User: The target is bacterial NADH-quinone oxidoreductase subunit C: MEVVEAVRAAVPESDATSYQAAAGQTVLVVRPEALTRVLAFLRDDPAQDYNMLVDITAVDFTPRDGTFHVVYQLLSLRRNARLTVKVKVPGEDPVVPSATGLWKAANWAEREVWDMFGIRFDGHPDLRRILMYPEFVGHPLRKSYPVDKRQPLVPERDPINDPWPSKDGL

The starting minibinder is: MNFFYKTILLMFLNLREGEDFDEEIEKKLERLYLEDPEKLKKEMEKFLKKQYKKGKLTEQEYQNVMNEMKELSSSEGREKRAENI

Advisor: All structures and binding outcomes here are computed predictions rather than measurements.

User: How would a mutant carrying Met1Phe and Leu15Ala compare with this starting baseline?

Advisor: Its predicted affinity is lower. At the binder's N-terminus, Met1 only grazes the target's Glu112, while Phe1 reaches Leu131. In helix 1, however, the small Ala15 gives up most of Leu15's packing against the target's Met52, which may outweigh that gain.

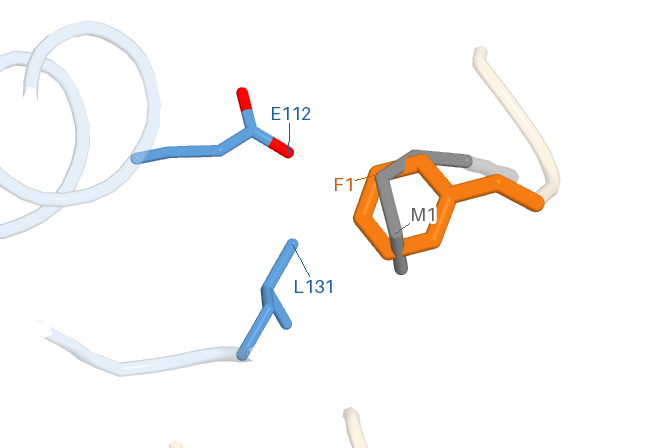
Met1Phe near the target's Glu112 and Leu131, with the old side chain gray, the new one orange and target residues blue. Here and below, any dashes link polar atoms that lie close in one sampled model; only those that persist from model to model count as bonds in the text.

User: What happens with Lys6Pro and Phe12Ala?

Advisor: Predicted affinity falls sharply. Lys6 in helix 1 forms salt bridges with the target's Asp55 and Glu112, hydrogen-bonds to the Ile56 backbone and packs against Trp108. Proline, uncharged and disruptive to helices, keeps none of this, and the binder shifts. Phe12 only brushes the target's Leu170, so losing the lysine probably matters more.

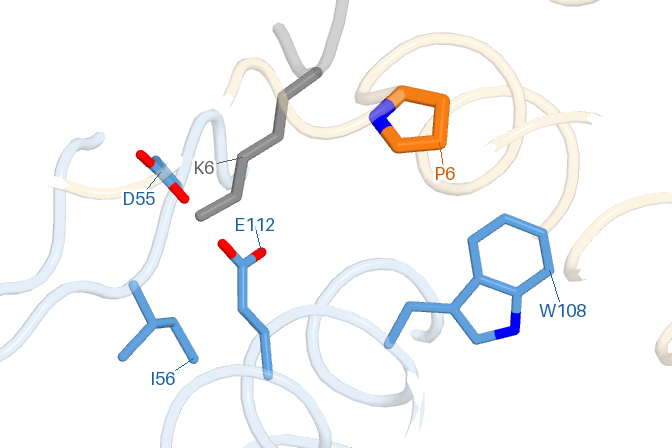
Lys6Pro with the target's Asp55, Ile56, Trp108 and Glu112.

User: Are Glu26Asp and Glu30Arg likely to harm binding?

Advisor: Yes, the pair is predicted to hurt. In helix 2, Asp26 loses Glu26's faint contact with the target's Lys104 and Asn107, while Arg30 packs against Trp108 as Glu30 does. The binder's Glu17 also loses its hydrogen bond to the Lys104 backbone. A positive charge may sit poorly near the target's Arg111.

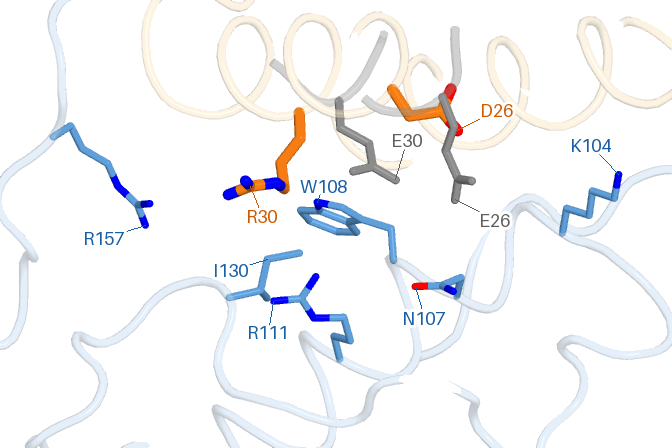
Glu30Arg and Glu26Asp near the target's Lys104, Asn107, Trp108 and Arg111.

User: Which way does affinity move with Lys6Ile and Met11Leu?

Advisor: Steeply downward, in the prediction. Ile6 still touches the target's Trp108 but cannot make lysine's salt bridges or hydrogen bond. Leu11, also in helix 1, keeps Met11's contact with the target's Met52 but loses Val54. The binder shifts, pulling its Leu10 off the target's Val54 and Asp55.

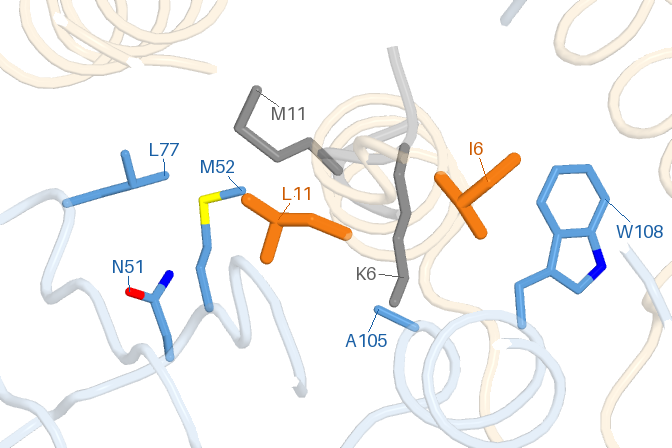
Lys6Ile and Met11Leu near the target's Met52 and Trp108, with the old binder overlaid on the new pose.

User: Imagine changing only Phe3Leu and Leu29Phe. How does that compare?

Advisor: Predicted affinity is comparable. Leu3 in helix 1 retains little of Phe3's packing on the target's Asp55, and Phe29 in helix 2 loses Leu29's contact with Leu170. These contacts may be dispensable, or offset by new ones such as the binder's Glu17 against the target's Trp103.

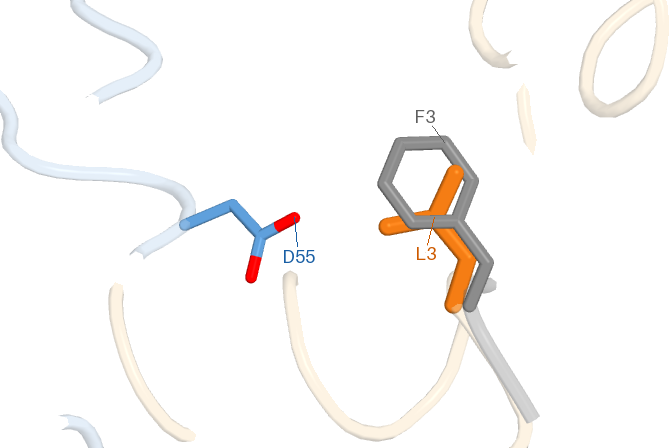
Phe3Leu beside the target's Asp55.

User: What do Thr7Ala and Leu9Phe do?

Advisor: Predicted affinity rises, and this mutant becomes the baseline. In helix 1, Ala7 skims the target's Val54 as Thr7 does, and Phe9 takes over Leu9's packing against Trp108. The binder's Glu30 gains a hydrogen bond to that tryptophan. An aromatic neighbor may suit Trp108, and alanine favors helices, but neither mutation is tested alone.

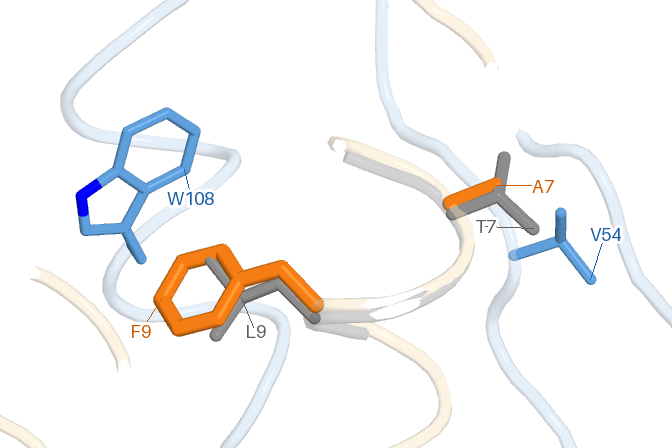
Leu9Phe and Thr7Ala with the target's Val54 and Trp108.

User: Would Lys6Arg with Glu35Arg be harmful?

Advisor: Yes, according to the prediction. Arg6 preserves lysine's salt bridges to the target's Asp55 and Glu112 and its hydrogen bond to Ile56. The likelier cost is in helix 2, where Glu35 packs against the target's Ile160 and hydrogen-bonds to its backbone, while Arg35 makes no lasting contact.

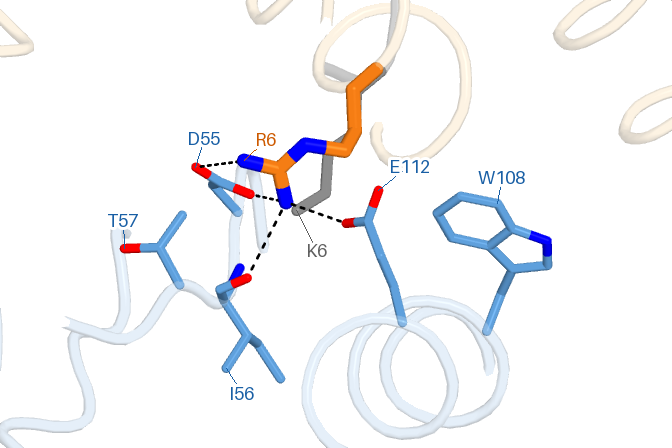
Lys6Arg among the target's Asp55, Ile56, Trp108 and Glu112.

User: Where do Phe47Ile and Lys80Val take affinity?

Advisor: Far downward, as modelled. Ile47 in helix 3 loses Phe47's packing on the target's Leu170. Val80 touches the target's Ala23 as Lys80 does, but its helix 5 neighbors Glu83 and Asn84 lose hydrogen bonds to the target's Ala23 and Gln25. Both new side chains branch close to the backbone, which may unsettle these helices.

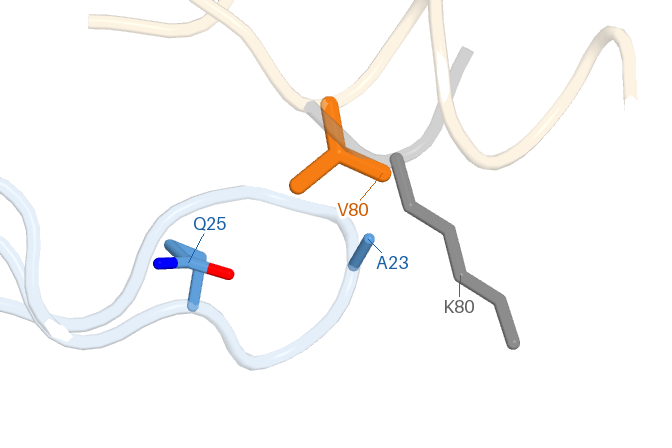
Lys80Val beside the target's Ala23 and Gln25.

User: How would a version with Glu30Asp and Arg31Tyr compare?

Advisor: It is expected to bind more weakly. In helix 2, the shorter Asp30 keeps the hydrogen bond to the target's Trp108 but loses the packing. Tyr31 trades Arg31's salt bridge with the target's Asp162 for packing along Asp162, Pro163 and Trp164, which apparently does not make up for the losses.

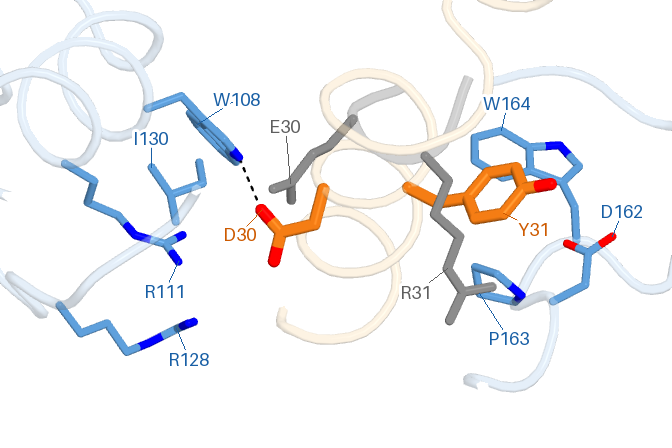
Arg31Tyr and Glu30Asp with the target's Trp108, Asp162, Pro163 and Trp164.

User: What happens when Lys28Val and Glu35Met are introduced?

Advisor: Computed affinity falls. Val28 loses Lys28's packing on the target's Pro165, and Met35 loses Glu35's hold on Ile160. The binder adopts a different pose, with the Met35 backbone hydrogen-bonding to the target's Arg82. Helix 2's contacts with the target's C-terminal loop may therefore help orient it.

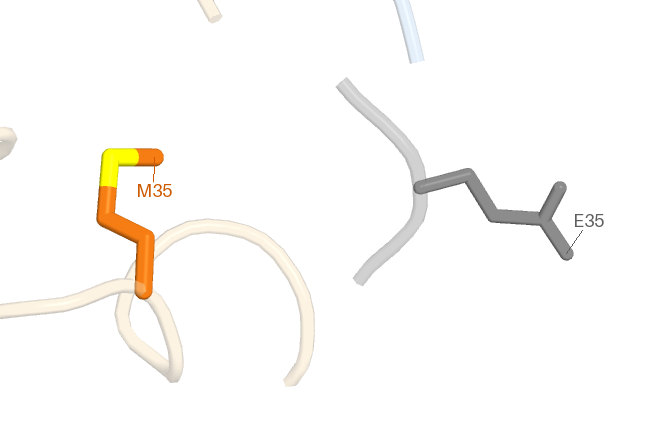
Glu35Met, with the old binder overlaid on the new pose and no target residue near enough to draw.

User: Are Ser75Asp and Arg81Trp likely to hurt?

Advisor: No, they are predicted to help, and both join the baseline. In helix 5, Arg81 sits near the target's Arg82, a like charge. Trp81 removes that repulsion, packs against Val54, Gln73 and Arg82, and hydrogen-bonds through its backbone to Gln73. Neither Ser75 nor Asp75 keeps contact with the target, so tryptophan is the likelier contributor.

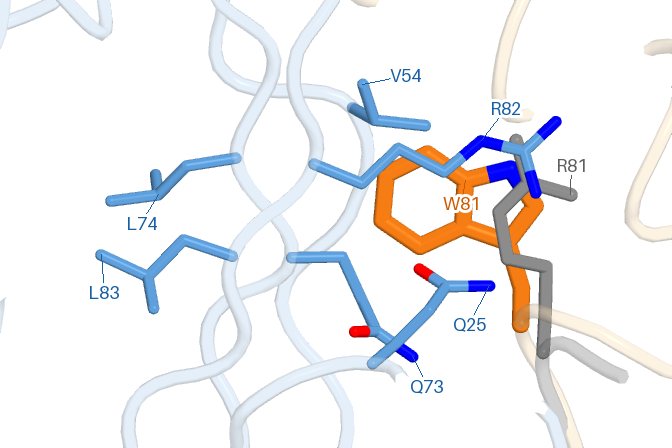
Arg81Trp against the target's Val54, Gln73 and Arg82.

User: Which direction does affinity go with Asn2Arg and Ala82Leu?

Advisor: It stays about level in the prediction, so the baseline stands. Near the N-terminus, Arg2 adds a salt bridge to the target's Glu112 that Asn2 lacks, though a bridge from a flexible end may be worth little. The binder's position 82 stays off the target either way, and its Ile85 loses contact with the target's Val71.

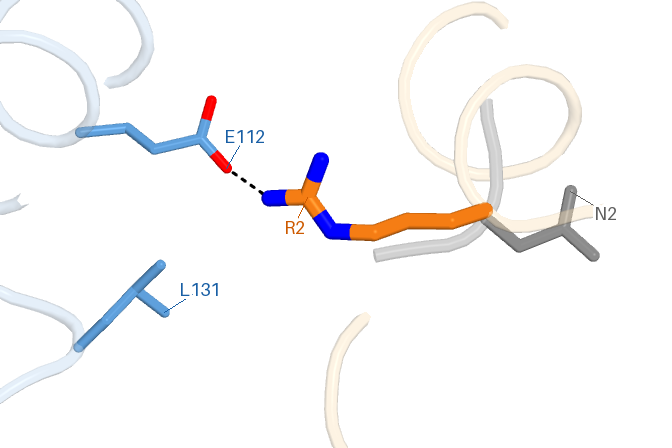
Asn2Arg near the target's Glu112 and Leu131.

User: Suppose the only differences are Ile25Val and Asn64Thr?

Advisor: Predicted affinity is roughly unchanged, and neither is kept. In helix 4, Thr64 preserves Asn64's hydrogen bond to the target's Leu77 backbone and its packing on Asn80, adding contact with Leu75 and Leu77. Either small polar residue seems to serve. Val25 in helix 2 loses only a glancing contact with the target's Gly169.

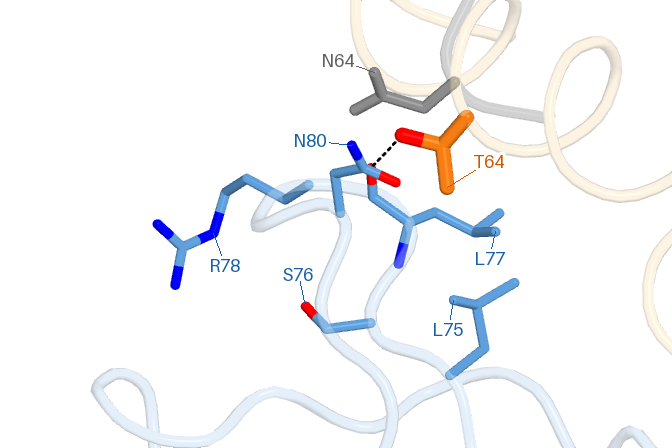
Asn64Thr beside the target's Leu75, Leu77 and Asn80.

User: What is the effect of Asn64Tyr with Trp81Asp?

Advisor: Predicted affinity drops a long way. Bulky Tyr64 packs on the target's Met52, Leu75 and Leu77 but loses the backbone hydrogen bond. Asp81 loses all of tryptophan's contacts, and the binder shifts. Despite its opposite charge, aspartate does not pair with the target's Arg82, suggesting this spot rewards a large packing surface.

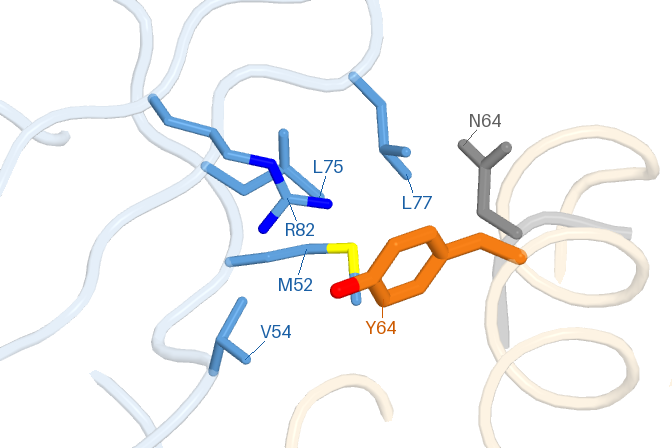
Asn64Tyr near the target's Met52, Leu75 and Leu77, with the old binder overlaid on the new pose.

User: Would binding suffer from Asn14Met and Glu17Arg?

Advisor: Yes, it is predicted to suffer badly. In helix 1, Asn14 lies against the target's Met52 and Leu53, while Glu17 packs on Lys104 and hydrogen-bonds to its backbone. The mutant has no reliable predicted placement, so its contacts cannot explain the result. Methionine may crowd the site, or arginine may repel Lys104.

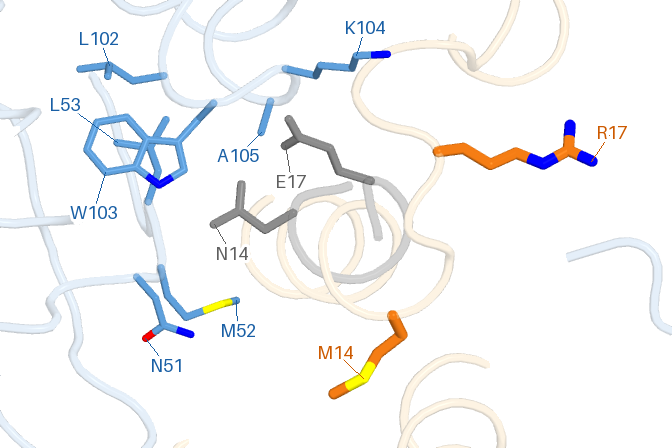
Asn14Met and Glu17Arg near the target's Met52, Leu53 and Lys104, with the mutant overlaid on the earlier pose.

User: Which way do Leu10Ile and Phe21Leu move affinity?

Advisor: Neither way appreciably, as computed. Ile10 in helix 1 keeps Leu10's packing on the target's Val54 and Ala109, exchanging Asp55 and Ala105 for Leu53. In the following loop, Leu21 rests on the target's Lys104 as Phe21 does. Both swaps stay hydrophobic, which seems sufficient, and neither is kept.

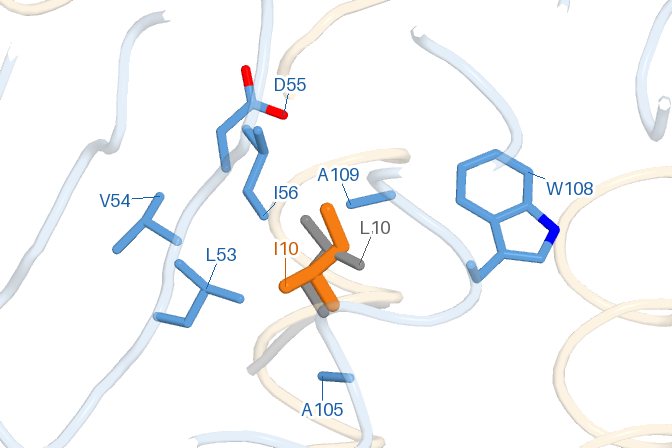
Leu10Ile among the target's Leu53, Val54, Asp55, Ala105 and Ala109.

User: Which design is best overall?

Advisor: The best predicted binder, with a confidently modelled interface, adds Thr7Ala, Leu9Phe, Ser75Asp and Arg81Trp to the start: MNFFYKAIFLMFLNLREGEDFDEEIEKKLERLYLEDPEKLKKEMEKFLKKQYKKGKLTEQEYQNVMNEMKELSSDEGREKWAENI

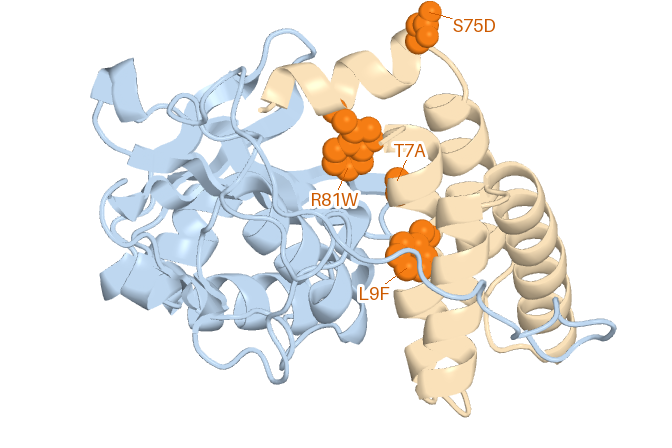
The final complex, with the target pale blue, the binder pale orange and the changed side chains as orange spheres.

User: What does this target want from a binder?

Advisor: Since the mutations come in pairs, individual preferences are inferences. The predictions favor an anchoring helix 1, with a positive side chain at position 6 for the target's Asp55 and Glu112, and hydrophobic ones at 9, 10, 11 and 15 for its Trp108, Val54 and Met52. They also favor keeping the binder's Asn14 and Glu17 against the target's Leu53 and Lys104.

Elsewhere on the binder, they favor Glu30 for the target's Trp108, Glu35 near its Ile160, a small polar residue at 64 for its Leu77 backbone, and a large aromatic at 81 against its Val54, Gln73 and Arg82. They disfavor removing the charge at binder position 6, placing arginine at 17, 30 or 35, putting either arginine or aspartate at 81, and pairing isoleucine at 47 with valine at 80.